Designing a minibinder for proteasome subunit beta

The target is a beta subunit of the proteasome, the cell's protein-degrading machine.

Target sequence: MTCIVGLVHNGVTYIGADSLGSNSYMKTVRKDKKVFKLKDTPNAIVGFTSSYRMGQLLMYATGLIDPRDEPNIDHEYIVTRFIPNVIKLFEDGGFSRNHSGEKEGGVFLLGYKDKLFKIDSDYQVEEAFDNYNACGSGETYALGSLMATENTNLNPYERIRLALQAATKFAVGVEPPFYIINTKDDEVVEYKN

Starting binder, 86 residues: HRIAEYFLNLDDPEDREEDEQLERIIREAGPSDDIAAAAMVGAFAYERLRRRAEANGDDDDDDDDDDDAGLSLDERVRRIVARFLN

Folding the sequences together gives this model.
Amino acid sequence: MTCIVGLVHNGVTYIGADSLGSNSYMKTVRKDKKVFKLKDTPNAIVGFTSSYRMGQLLMYATGLIDPRDEPNIDHEYIVTRFIPNVIKLFEDGGFSRNHSGEKEGGVFLLGYKDKLFKIDSDYQVEEAFDNYNACGSGETYALGSLMATENTNLNPYERIRLALQAATKFAVGVEPPFYIINTKDDEVVEYKN
Amino acid sequence: HRIAEYFLNLDDPEDREEDEQLERIIREAGPSDDIAAAAMVGAFAYERLRRRAEANGDDDDDDDDDDDAGLSLDERVRRIVARFLN
Repeated sequence: MTCIVGLVHNGVTYIGADSLGSNSYMKTVRKDKKVFKLKDTPNAIVGFTSSYRMGQLLMYATGLIDPRDEPNIDHEYIVTRFIPNVIKLFEDGGFSRNHSGEKEGGVFLLGYKDKLFKIDSDYQVEEAFDNYNACGSGETYALGSLMATENTNLNPYERIRLALQAATKFAVGVEPPFYIINTKDDEVVEYKN
Repeated sequence: HRIAEYFLNLDDPEDREEDEQLERIIREAGPSDDIAAAAMVGAFAYERLRRRAEANGDDDDDDDDDDDAGLSLDERVRRIVARFLN
């Protein structure tokens, strides 16, 4: 189980995650992170839930976003170009299934420069008006925490940490350490609690 | 503490038990860190209000006529938090 939290602040997108890998029977605090930059696109970051296999396919993929398509990398681009690339990636990697006659993937957040998208398992692309989102276990607690801090002077790392702490407190399957990355640079921020 | 004054205004006995749980959680966050307590209050309030909206079939987003009545889920949580941070 997993909690992924993202927000946009001053033209930069931040995504943070917990480190717990679990199913109904077992859990492990994993070394492989739930947040990462796309291999060939340093301004693109991902936080995934649903499946570690899906996350691994995304982690090492190339060609999902072409930066030369700027300035047109917007919601339409994500829907019409990025998503078909992701669908093919998942199919080629054996992570694809039909549910009620429709293709099904997994849930993840995508940050690109100053934009935050949530991709649901039906591949719909959400761009929230409030410039933050969450997915996974305890996402509702994380969203409530983000609402509570949106009019404070907390920096993005503090806001995401508080949201992940709330998810850890109230939801099963969310545990530190927390890792937070951004679309601007290569900094990785770790909170052990 | 003032935190209890900003609880969700619900008469359901199950909600009273959850309100008591929330007060305990707020005390554990510590009296000297009002922002951290607000984050916990917002987290719990949002989850509870969302769970209720799902159980009730989510009434239409309908007749908001400038009073507090008919506020969206998000607006209700924001008001609770705003009162807490005052």

The site is mostly helical, with one stretch running from target E139 to E150 and another from L162 to F170. D130, Y132, T152 and L154 complete it. The binder lays helix 3 across this surface, while helix 2 meets target K169 and F170, and helix 4 meets M147, A148 and nearby acidic residues.

All structures and binding outcomes here are computed from predicted interfaces, not measured. Each trial edits the best design so far, called the template, and is compared with it.

1. Problem: What does Y46K, in binder helix 3, do to the starting design? Solution: Computed binding goes down. Binder Y46 rests against target T140, L143, G144 and M147, whereas the lysine variant has no reliable placement on the target. A broad ring probably covers this largely nonpolar patch better than a flexible, charged chain. Y46 stays.

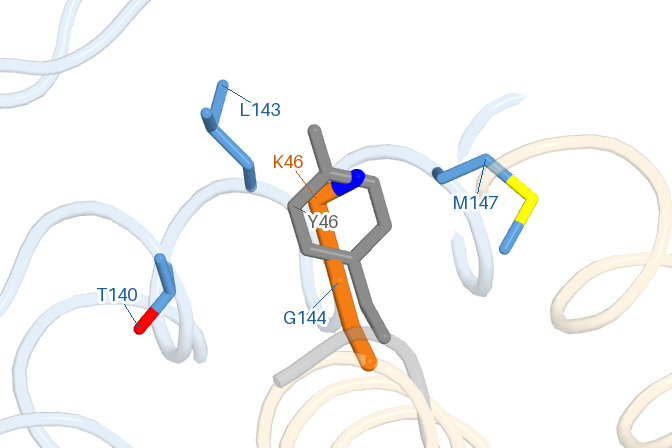
Y46K is shown beside target T140, L143, G144 and M147, with the old side chain gray, the new one orange and target residues blue. In every panel, a dashed line is a polar contact in that particular model; some don't hold up in repeat predictions, and the text doesn't count them.

2. Problem: How does the design respond when A43G removes a methyl group from helix 3? Solution: Computed binding goes up. Binder A43 leans on target Y141 and F170, while glycine only grazes T140, Y141, G144 and S145. Elsewhere, binder L22 gains contact with F170. Glycine usually costs helix stability, but here it may let the helices settle together more comfortably. A43G enters the template.

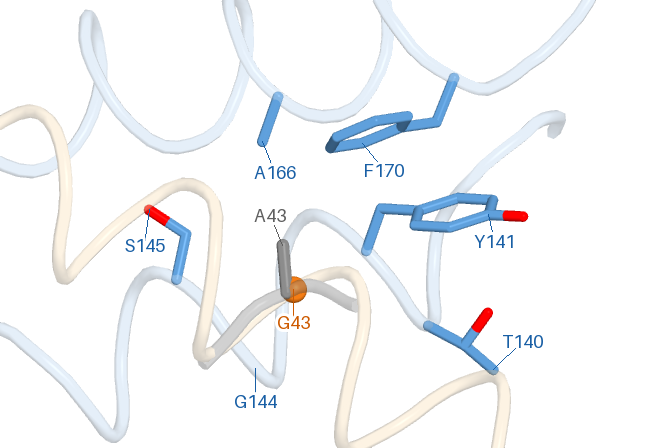
A43G is drawn with target T140, Y141, G144, S145, A166 and F170.

3. Problem: What follows from G43A together with V77L in helix 4? Solution: Computed binding drops sharply. The template has G43 skimming the target helix and V77 against target M147, but the variant cannot be placed with confidence. Since the starting design holds a pose with A43, the larger leucine probably adds to the damage. Neither edit is kept.

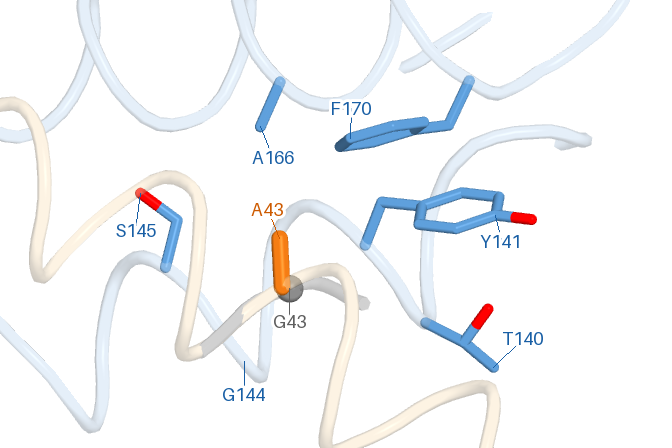
G43A appears among target T140, Y141, G144, S145, A166 and F170.

4. Problem: Does D61A, in the binder's aspartate-rich loop, make a difference? Solution: It does, and computed binding goes down. Neither aspartate nor alanine makes lasting contact with the target, so the contacts do not explain the loss. The template keeps D61.

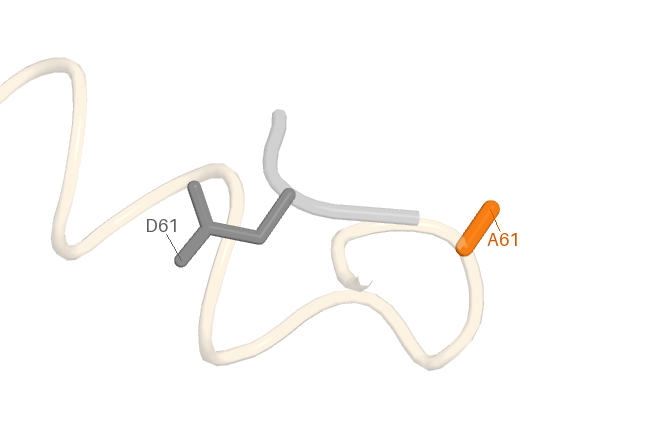
D61A is shown with the old binder laid onto the new pose and no target residue near enough to draw.

5. Problem: What happens when A38R puts a long, charged side chain in helix 3? Solution: Computed binding falls. Binder A38 only brushes target A148, whereas arginine presses against it and hydrogen-bonds to its backbone. However, binder L22 loses target F170, and binder R78 loses its salt bridge to D130 and hydrogen bond to Y132. The local gain seems to shift the binder at the expense of other contacts. A38 remains.

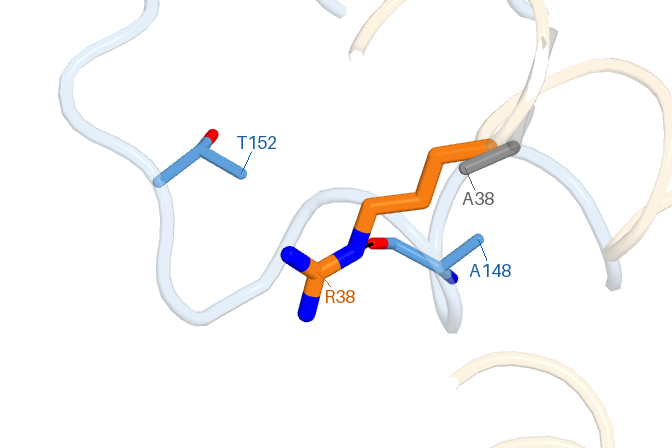
A38R is seen next to target A148 and T152.

6. Problem: How does A39I in helix 3 fare alongside R78Y in helix 4? Solution: Computed binding goes far down, and no dependable pose emerges. In the template, A39 sits against target L162, while R78 forms salt bridges with D130 and E150 and a hydrogen bond with Y132. Isoleucine may crowd its site, and tyrosine cannot supply the positive charge, but their effects are not separated. Both are discarded.

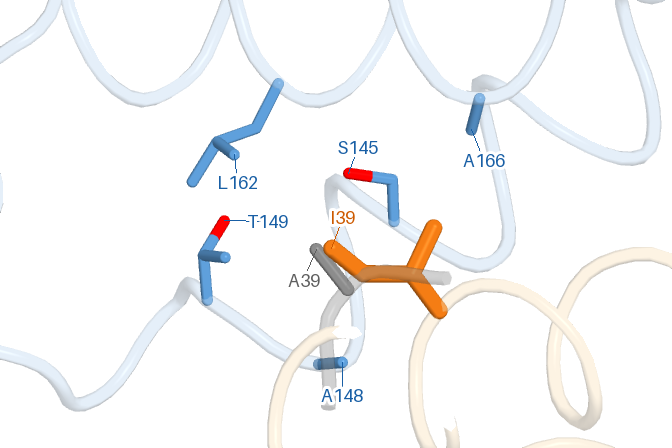
A39I is pictured with target S145, A148, T149, L162 and A166.

7. Problem: What comes of F44M and E47H, one turn apart on helix 3? Solution: Computed binding rises. Binder F44 touches target F170, while methionine reaches both F170 and Y141. Histidine retains the glutamate's packing against T140 and Y141 and its hydrogen bond to T140, and adds a hydrogen bond to Y141. Binder Q21 also gains contact with F170. A flexible chain and a polar ring plausibly suit these aromatic residues, though neither edit can take the credit alone. Both join the template.

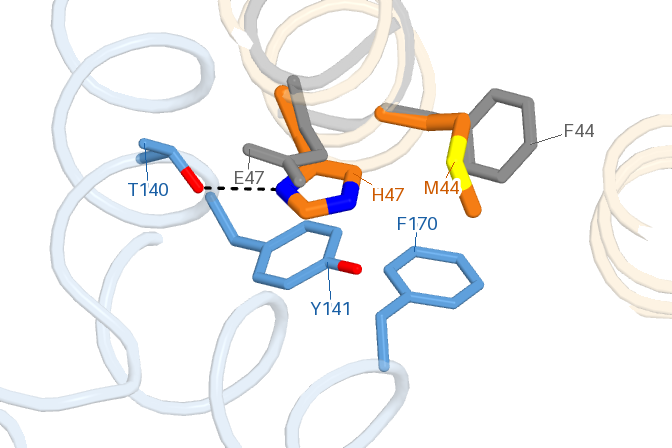
F44M and E47H are shown with target T140, Y141 and F170.

8. Problem: What do G43W and H47Q do together in helix 3? Solution: They send computed binding steeply down, leaving the binder's position uncertain. In the template, G43 lies against the target helix and H47 hydrogen-bonds to target T140 and Y141. Since even alanine does worse than glycine at 43, tryptophan is probably too bulky, although glutamine may contribute. The template is unchanged.

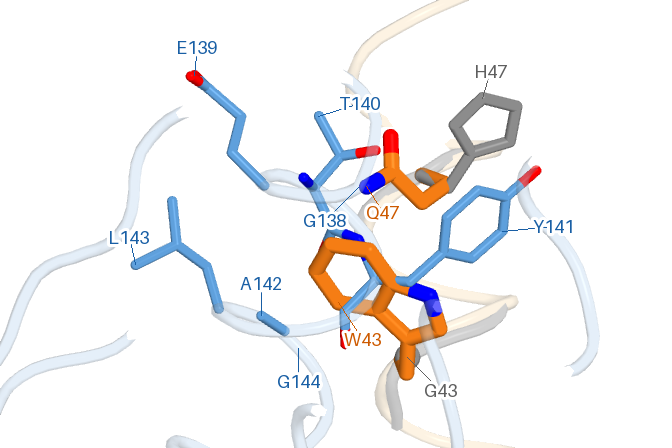
G43W and H47Q are laid onto the earlier design's pose, beside target G138 through G144.

9. Problem: What is the effect of Q21F in helix 2 with V77R in helix 4? Solution: The fall in computed binding is large. Binder Q21 lies against target F170 and V77 against M147, but the variant yields no trustworthy arrangement. Both this trial and the one with V77L enlarge position 77, hinting at limited room, yet neither isolates that change. Q21 and V77 stay.

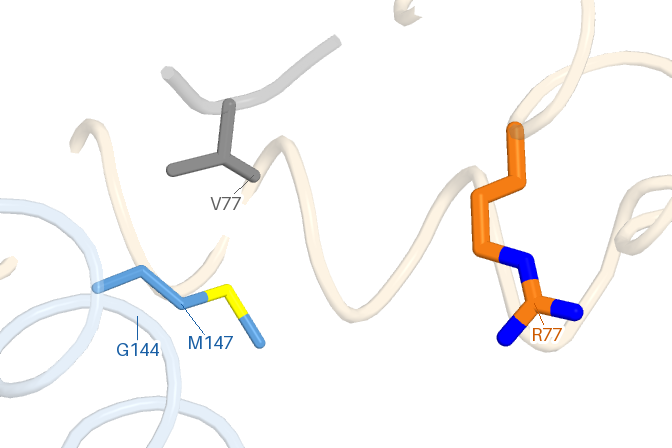
V77R, laid onto the earlier design's pose, is drawn near target G144 and M147.

10. Problem: How does A39L, in helix 3, do on its own? Solution: Computed binding plunges. Alanine fits against target L162, whereas leucine leaves the binder without a credible pose. Both are nonpolar and favor helices, so size is the likely cause, which also fits the earlier result with A39I. The template retains A39.

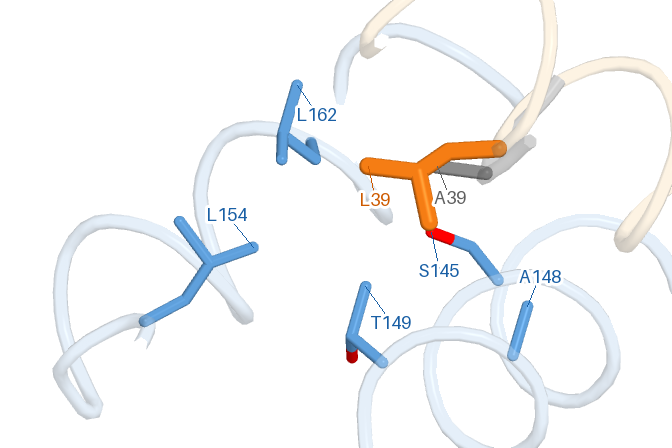
A39L is shown among target S145, A148, T149, L154 and L162.

11. Problem: What happens when G42T gives another helix 3 position a side chain? Solution: Computed binding goes down a long way. Binder G42 lightly touches target G144, S145 and A148. Threonine packs against G144 and A148, and binder A39 gains contact with S145, so the contacts alone do not explain the result. A branched side chain may strain the helix or its close approach to the target. G42 is retained.

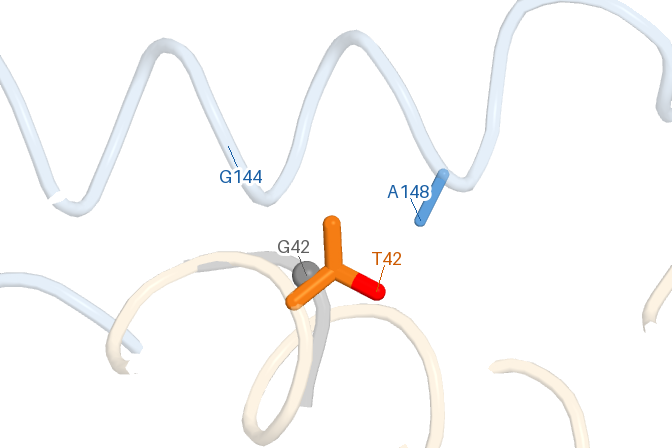
G42T is drawn beside target G144 and A148.

12. Problem: What results from A39R in helix 3 paired with D74Q in helix 4? Solution: Computed binding falls heavily, with no convincing placement. In the template, A39 meets target L162, and D74 touches M147 near the like-charged D130. Glutamine should ease that repulsion, so arginine is the likelier culprit, given that leucine alone is poorly tolerated at 39. Neither edit carries forward.

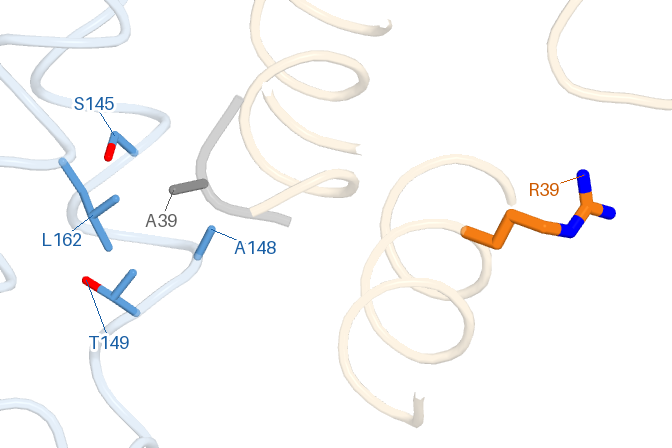
A39R is laid onto the earlier design's pose, with target S145, A148, T149 and L162.

13. Problem: Where does I25A, which shortens a helix 2 side chain, take the design? Solution: Computed binding goes up. Alanine touches target K169 and F170 just as isoleucine does, and binder E28 recovers the salt bridge to K169 seen in the starting design. The smaller, helix-friendly residue may help bring these charges together. I25A becomes part of the template.

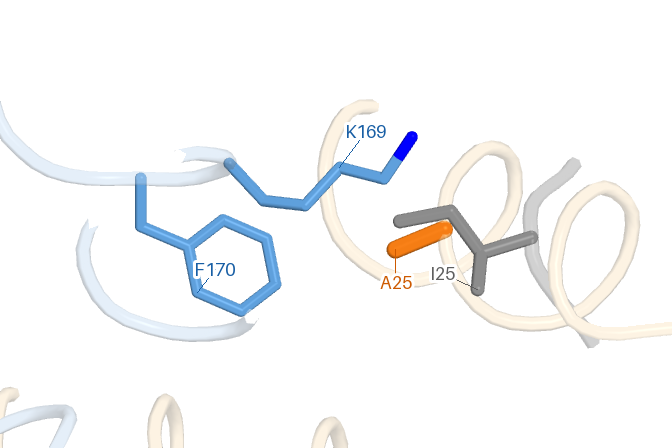
I25A appears with target K169 and F170.

14. Problem: What do R48E in helix 3 and D63A in the acidic loop accomplish? Solution: Computed binding drops by a wide margin. Neither position contacts the target consistently, before or after, so the interface offers no direct explanation. Reversing a charge in an already acidic binder might unsettle its fold, but that is conjecture. Both edits are dropped.

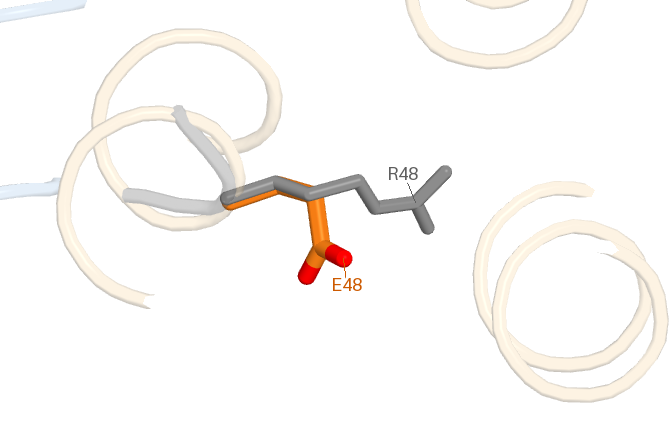
R48E is shown with no target residue close enough to draw.

15. Problem: How does helix 3 take the neighboring edits Y46S and H47N? Solution: Computed binding goes sharply down, and the pose becomes unreliable. In the template, Y46 covers target T140, L143, G144 and M147, while H47 hydrogen-bonds to T140 and Y141. The shorter polar replacements probably leave much of this surface uncovered. That agrees with Y46K, although the two edits here cannot be weighed separately. Both rings stay.

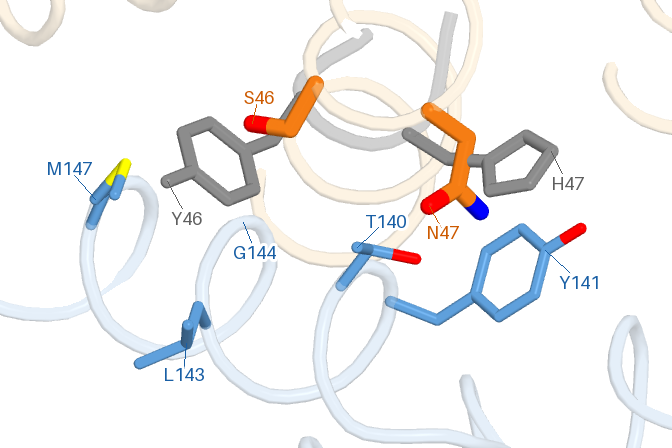
Y46S and H47N, laid onto the earlier design's pose, are shown with target T140, Y141, L143, G144 and M147.

16. Problem: What is the outcome of R50Q in helix 3 with D74P in helix 4? Solution: Computed binding holds about level. Binder R50 forms a salt bridge with target E139 and rests on T140, whereas glutamine merely brushes T140. Proline keeps the aspartate's contact with M147 and removes the like charge near D130. A loss and a gain may cancel, or both may matter little. The template stands.

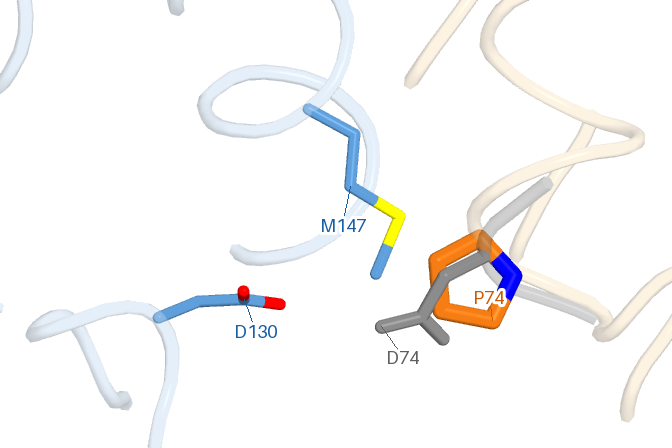
D74P is pictured with target D130 and M147.

The best design overall carries I25A, A43G, F44M and E47H. Its computed binding is far above that of the starting design, and its interface is predicted with confidence.

Final sequence: HRIAEYFLNLDDPEDREEDEQLERAIREAGPSDDIAAAAMVGGMAYHRLRRRAEANGDDDDDDDDDDDAGLSLDERVRRIVARFLN

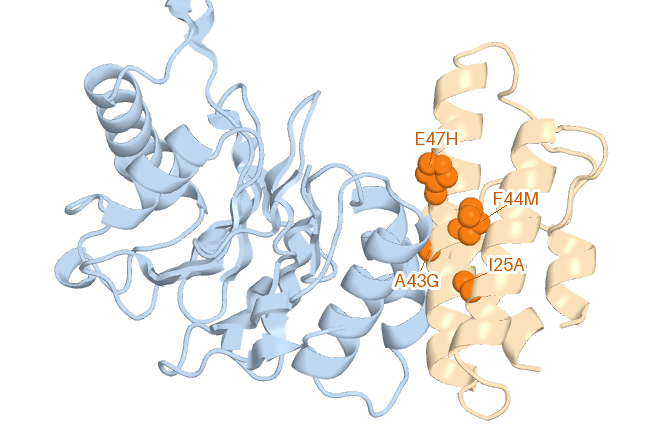
The whole final complex has the target in pale blue, the binder in pale orange and the side chains that differ from the start as orange spheres.

What does this target want from a binder? The predictions favor a closely fitting helix 3 with very small residues at its center: alanine at 38 and 39, and glycine at 42 and 43. Larger side chains belong around them, with binder Y46 covering the patch from target T140 to M147, M40 and M44 against F170, and H47 hydrogen-bonding to T140 and Y141. The support for M44 and H47 comes as a pair.

On the flanks, the favored design places binder A25 by target K169 and F170, I35 by T152 and L154, and V77 and V81 against M147 and A148. Opposite charges meet at the edges, binder E28 with K169 and binder R78 with D130 and E150. R50 and D74 appear replaceable, at least together.

The predictions argue against adding bulk at 38, 39, 42 or 43, giving up the ring at 46 and, less certainly, enlarging 77. They also caution that an extra contact need not improve computed binding, and that residues away from the interface are not automatically free to change.